Student: The target is a HEPN domain-containing protein from Leptotrichia.

Target sequence: MKPYKDTRIALEKKSEEFKNAGNVLMALDNPHCNSAVGRYYYAIYIRIMQLTRVLNKVKNTGDKKDSHRYTIRMFNKTLQQDIIPKMIKKDVQEKALLLVGRLEKCSDYRLKADYKDDFLQVNNVNYLKKTLDIFDEIYDEILEIMDVESNEE

Starting minibinder: DDDEEAEILREEVLQEFIDLVDEALELDSFAIAIAPEDDGSSSSDAQDFVADLLEDTDKAFDKIFDQIDDLFDELDDQ

Computed backbone of the complex, before any changes:
Amino acid sequence: MKPYKDTRIALEKKSEEFKNAGNVLMALDNPHCNSAVGRYYYAIYIRIMQLTRVLNKVKNTGDKKDSHRYTIRMFNKTLQQDIIPKMIKKDVQEKALLLVGRLEKCSDYRLKADYKDDFLQVNNVNYLKKTLDIFDEIYDEILEIMDVESNEE
Amino acid sequence: DDDEEAEILREEVLQEFIDLVDEALELDSFAIAIAPEDDGSSSSDAQDFVADLLEDTDKAFDKIFDQIDDLFDELDDQ
């Protein structure tokens, strides 16, 4: 009853917890790059799930059971087709276009991080962290645009 | 088996989603709390323990987030 009524705010805080975990792992003398990529990725994924599934805006009748990749592609389409054209501030709109272009590679790096033979480097982690920073900067404007089409929460 | 059951199912799915995310964060909080436990005197055994714990946590995340995907796929079929 109480958690799902403020699910939007709660998930934003949980995304921040994953981001903070990634930051801790990268601040170590011996950074754990693969693990940090995972935390930044899940911070991004939770925000996507909030906007696409929890906000009750996007329903999919498809049989695609896998996955992170499908969810990211759905969000990219929504962002490109429905959200970006409604953005008023050009700098926010340009950041949203960057986000669209970066999300699939974030997913690719997260998949590579699951294989211990594939050692990700600091540059790979920074790609995800920068993508997450961009997302965080424009998140409220994306949410505001999508919230206009939603019922009350 | 009507629209009311669909609403109840959605509320249950959203609550379970939050619970799964919390499970992942609780697992992570332990690993993250001890990972900075290095005052310059950490042994290689302690470093190996932290690395193994992070690896186990990473694998648990994969399962938890796959469960989340399955959860919403079932909801989408309604």

Tutor: All structures and outcomes here are computed predictions, plausible but untested by experiment.

Student: What happens with Arg10Gln + Phe61Lys in the binder?

Tutor: Binder Arg10, in the first helix, hydrogen-bonds to the backbone of target Val54. Binder Phe61, in the second, rests against target Phe18, Arg39 and Tyr42. The pair is expected to reduce affinity greatly, so the starting design remains the baseline. The glutamine touches target Lys57, while the lysine puts a positive charge beside target Arg39. Repulsion and the lost ring probably hurt, though neither substitution is isolated.

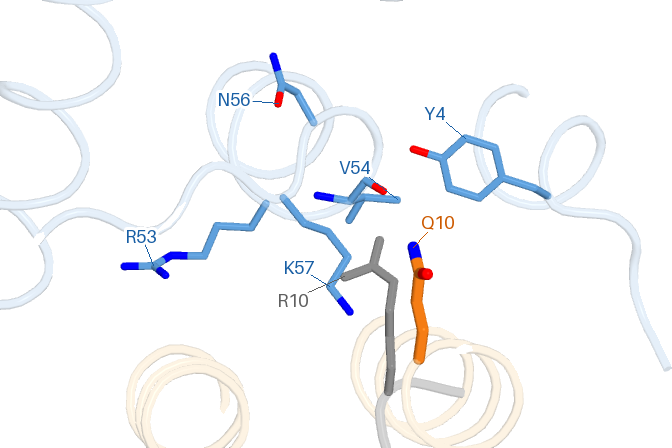
Arg10Gln near target Val54 and Lys57, with the old side chain gray, the new one orange and target residues blue. Here and below, any dashes link polar atoms that lie close in one sampled model; only those that persist from model to model count as bonds in the text.

Student: And Leu25Gln + Leu54Glu?

Tutor: Binder Leu25 lies against target Lys14, Glu17 and Phe18, and binder Leu54 against the target's Leu25 and His32. A large drop in affinity is predicted. The glutamine hydrogen-bonds to the backbone of target Lys14, and the glutamate to target His32 and Ser35, but contact with target Leu25 disappears. The new bonds may not repay the cost of taking polar groups out of water.

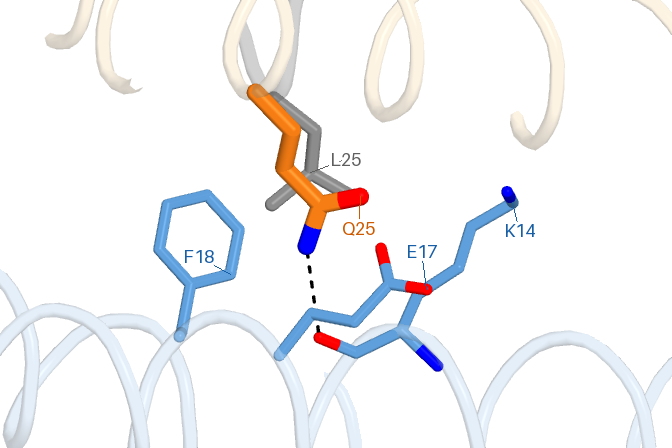
Leu25Gln beside target Lys14, Glu17 and Phe18.

Student: What about Phe65Tyr + Asp73Tyr?

Tutor: In the binder's second helix, Phe65 sits among target Phe18, Tyr42, Tyr45 and Ile46, and Asp73 touches target Lys64. This candidate is expected to reduce affinity sharply. Binder Tyr65 hydrogen-bonds to the backbone of target Tyr42 and trades target Phe18 for His68, while binder Tyr73 touches target Asn60 and Lys64. The hydroxyl may suit that largely nonpolar pocket poorly, but either substitution could be responsible.

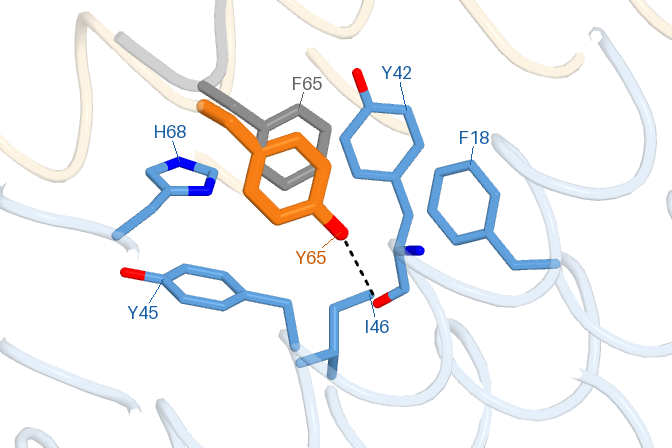
Phe65Tyr among target Phe18, Tyr42, Tyr45, Ile46 and His68.

Student: How does Ile32Glu + Asp66Glu fare?

Tutor: Binder Ile32 covers target Ala21, Val24 and Leu25, whereas binder Asp66 has no lasting partner. Affinity is expected to fall. Binder Glu66 gains a hydrogen bond to target Tyr115, but binder Glu32 makes no stable contact. Uncovering that hydrophobic patch is the likelier cause.

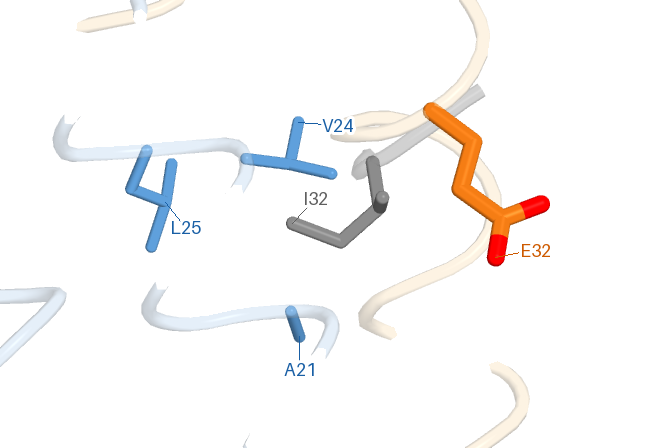
Ile32Glu with target Ala21, Val24 and Leu25.

Student: What does Asp28Glu do?

Tutor: Binder Asp28, in the first helix, forms a salt bridge with target Arg39. Predicted affinity is about the same, and the baseline keeps aspartate. Glutamate retains the bridge and also lies against that arginine, so either acid seems able to supply the charge.

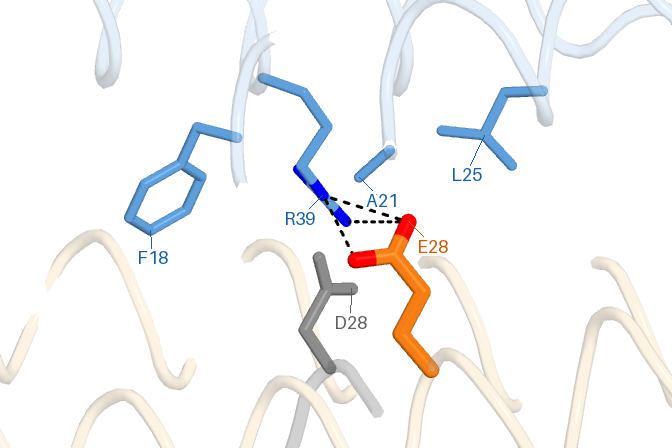
Asp28Glu with target Phe18, Ala21, Leu25 and Arg39.

Student: And Asp22Ser + Phe65Tyr?

Tutor: Binder Asp22 makes a salt bridge with target Lys14, and binder Phe65 occupies the pocket beside target Phe18. Together the substitutions are expected to reduce affinity. Serine replaces the bridge with a hydrogen bond, and tyrosine again leaves target Phe18 and meets His68. Both candidates containing Phe65Tyr fare poorly, which casts suspicion on it without isolating its effect.

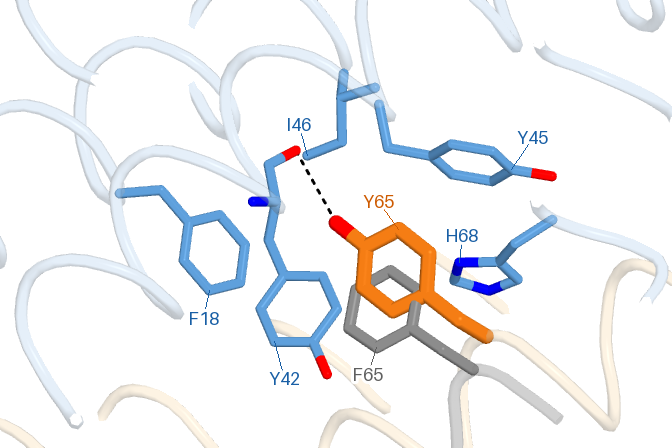
Phe65Tyr with target Phe18, Tyr42, Tyr45, Ile46 and His68.

Student: What about Ala51Ser?

Tutor: Binder Ala51, in the second helix, only grazes target His32. No real change in affinity is expected, and the baseline stands. Serine is just as peripheral, which probably explains why its hydroxyl matters so little.

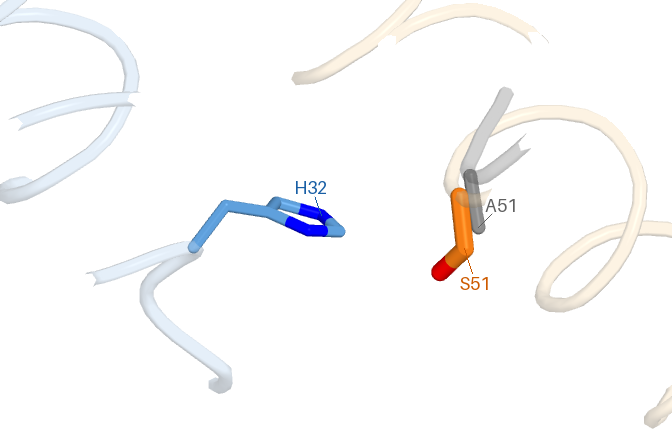
Ala51Ser near target His32.

Student: How about Leu14Phe + Leu25Asp?

Tutor: In the binder's first helix, Leu14 touches target Val54, and Leu25 meets target Lys14, Glu17 and Phe18. The prediction is a steep loss of affinity. Phenylalanine adds contacts with target Thr7 and Leu11. Aspartate forms a salt bridge with target Lys14, but gives up the leucine's packing and sits near the negative target Glu17. That trade looks the more damaging, although the ring could contribute.

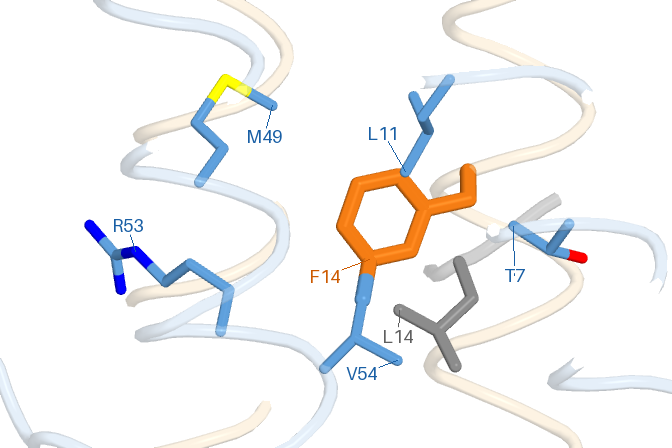
Leu14Phe with target Thr7, Leu11 and Val54.

Student: And Leu14Tyr alone?

Tutor: Binder Leu14's one steady partner is target Val54. Affinity is expected to hold roughly level, so leucine stays. Tyrosine keeps that contact, reaches target Thr7 and hydrogen-bonds to the backbone of target Val54, while binder Arg10 loses its bond there. The site apparently has room for a ring without rewarding it.

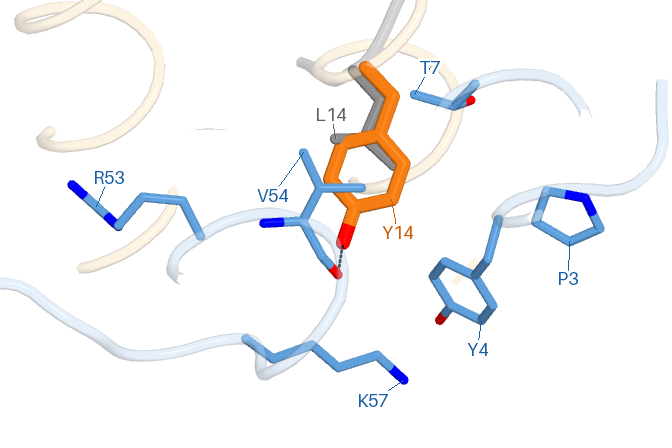
Leu14Tyr with target Thr7, Arg53 and Val54.

Student: What happens with Leu54Val + Asp62Gln?

Tutor: Binder Leu54 contacts target Leu25 and His32. Binder Asp62 hydrogen-bonds to target Tyr42 and pairs with target Arg110, despite the like charge of target Asp114 nearby. This candidate is expected to reduce affinity greatly. Both new side chains merely brush the target, so lost packing and lost polar bonds may each contribute.

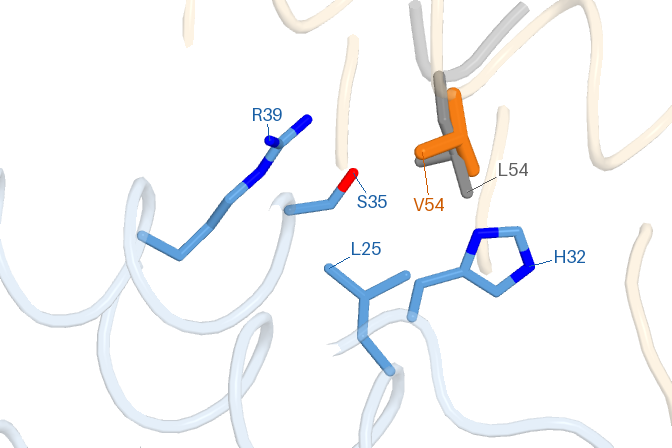
Leu54Val with target Leu25, His32, Ser35 and Arg39.

Student: And Asp28Glu + Phe72Tyr?

Tutor: Binder Asp28 pairs with target Arg39, and binder Phe72, late in the second helix, leans on target Met49 and Arg53. Predicted affinity hardly moves, and neither substitution is kept. The salt bridge survives, and tyrosine stays on target Arg53 while swapping Met49 for Val54. This site seems to accommodate a hydroxyl.

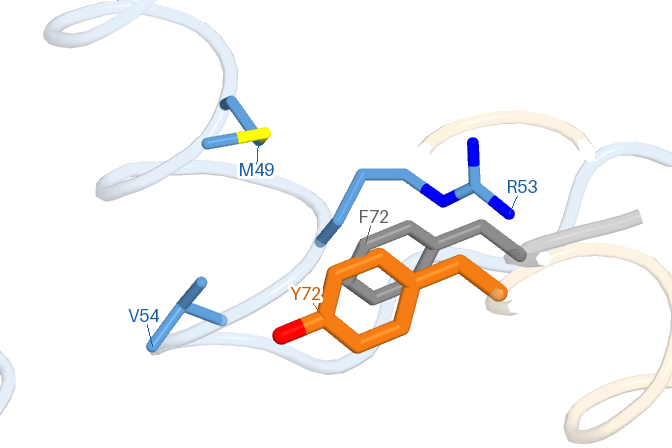
Phe72Tyr with target Met49, Arg53 and Val54.

Student: What about Leu14Thr?

Tutor: This replaces the binder leucine that touches target Val54. It is expected to enhance affinity, and the candidate becomes the baseline. Threonine touches target Thr7 and Val54, and binder Phe72 now also reaches that valine. A smaller side chain may let the helices settle better. Reaching target Thr7 is not explanation enough, since tyrosine does so too.

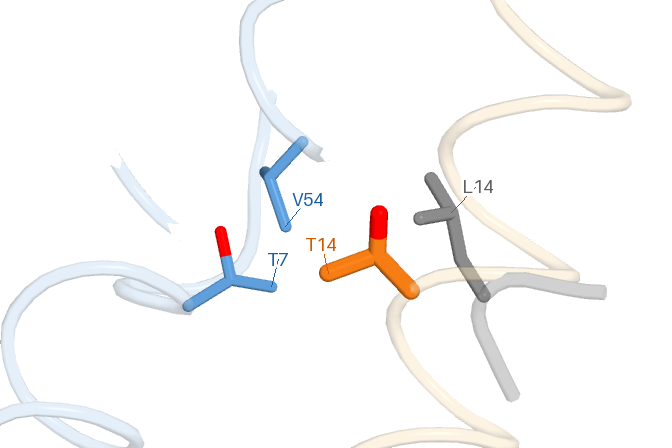
Leu14Thr with target Thr7 and Val54.

Student: What does Asp28Glu do on this baseline?

Tutor: Binder Asp28 still bridges to target Arg39. Here the substitution is expected to reduce affinity, so it is dropped. The bridge persists, but binder Thr14 and Phe17 lose target Val54 as other contacts shift. The longer acid may disturb the fit that threonine allows. Similar shifts accompany its earlier neutral result, however, so the contacts don't fully explain the difference.

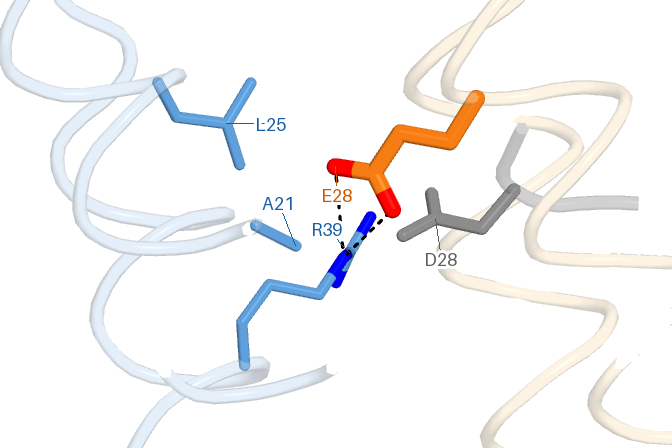
Asp28Glu with target Ala21, Leu25 and Arg39.

Student: How does Phe65Leu fare?

Tutor: Binder Phe65 nestles among target Phe18, Tyr42, Tyr45 and Ile46. A large reduction in affinity is predicted. Leucine keeps both tyrosines and meets target His68, but loses target Phe18 and Ile46. As a lone substitution, it suggests that being hydrophobic is not enough here, and that the ring's size and shape matter.

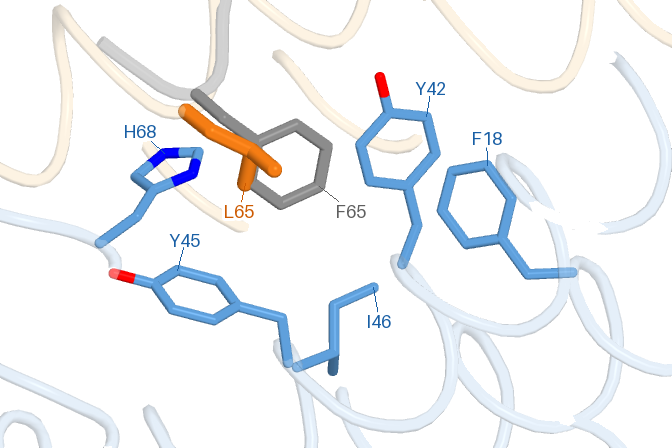
Phe65Leu among target Phe18, Tyr42, Tyr45, Ile46 and His68.

Student: And Pro36Glu + Asp39Asn?

Tutor: Binder Pro36, late in the first helix, touches target Leu28, while binder Asp39, in the loop, has no steady partner. The pair is expected to enhance affinity and joins Leu14Thr in the baseline. Glutamate rests against target Val24. Asparagine contacts target Leu28 and Asp29, hydrogen-bonding to the latter's backbone. Neutralizing position 39 may let the loop approach that acidic residue, but the credit cannot be divided.

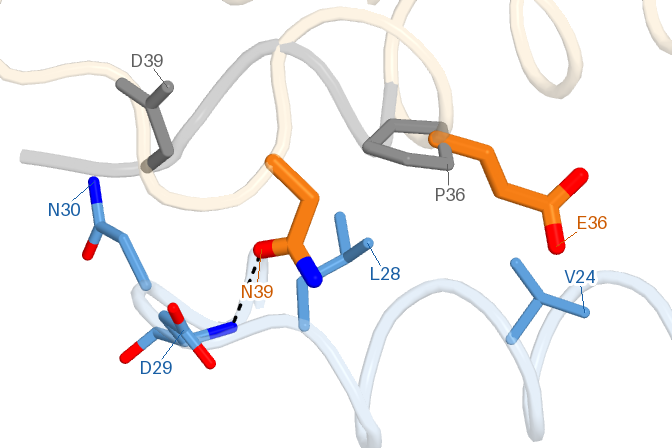
Pro36Glu + Asp39Asn near target Val24, Leu28, Asp29 and Asn30, with the old binder overlaid on the new pose.

Student: What about Leu54Val alone?

Tutor: Binder Leu54 still lies against target Leu25 and His32. The substitution is expected to reduce affinity, so the baseline stands. Valine only skims target Leu25, Ser35 and Arg39, and is probably too short to fill the space.

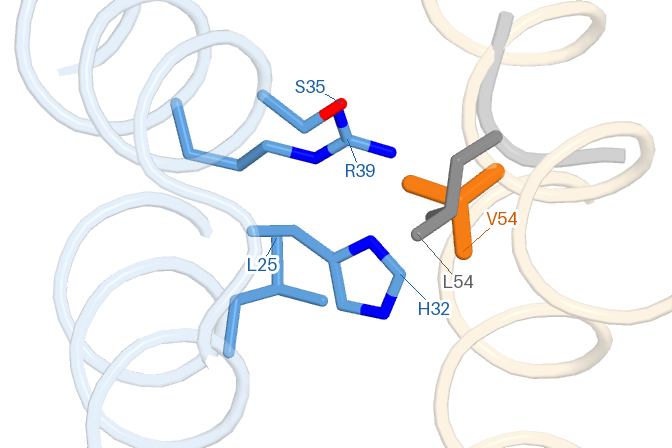
Leu54Val beside target Leu25, His32, Ser35 and Arg39.

Student: Which design is best overall?

Tutor: The one carrying Leu14Thr + Pro36Glu + Asp39Asn. Its interface is confidently modelled, and these substitutions together are expected to enhance affinity greatly over the start.

Final sequence: DDDEEAEILREEVTQEFIDLVDEALELDSFAIAIAEEDNGSSSSDAQDFVADLLEDTDKAFDKIFDQIDDLFDELDDQ

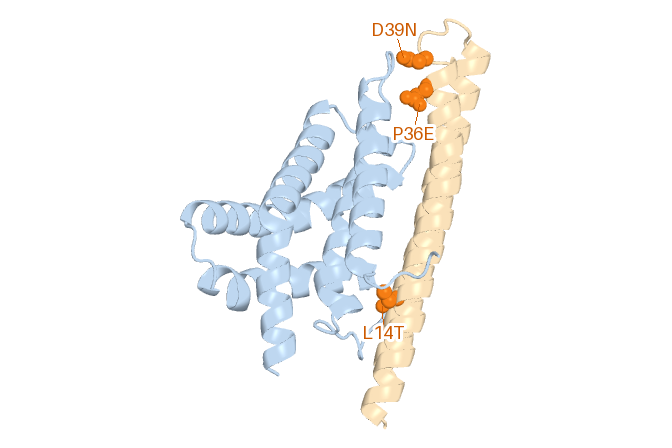
The final complex, with the target pale blue, the binder pale orange and side chains that differ from the start as orange spheres.

Student: So what does this target want from a binder?

Tutor: The predictions favor a well-fitted hydrophobic face across both helices. The clearest cases are binder Phe65, whose ring spans the pocket around target Phe18 and Tyr42, and binder Leu54, which reaches target Leu25 and His32. Paired substitutions also support keeping the binder's aromatic Phe61 and aliphatic Leu25 and Ile32.

Around that face, the favored design sets acids against the target's basic residues: binder Asp22 with target Lys14, binder Asp28 and Asp58 with target Arg39, and binder Asp62 with target Arg110. The predicted gains come at the edges, from a small threonine at binder position 14 and from glutamate at 36 together with a neutral asparagine at 39. Binder positions 51 and 72 appear to tolerate an added hydroxyl.

The predictions argue against putting charged or polar groups into the central hydrophobic face, shortening its side chains, or placing a positive charge beside target Arg39. In these candidates, new hydrogen bonds and salt bridges do not appear to make up for lost central packing.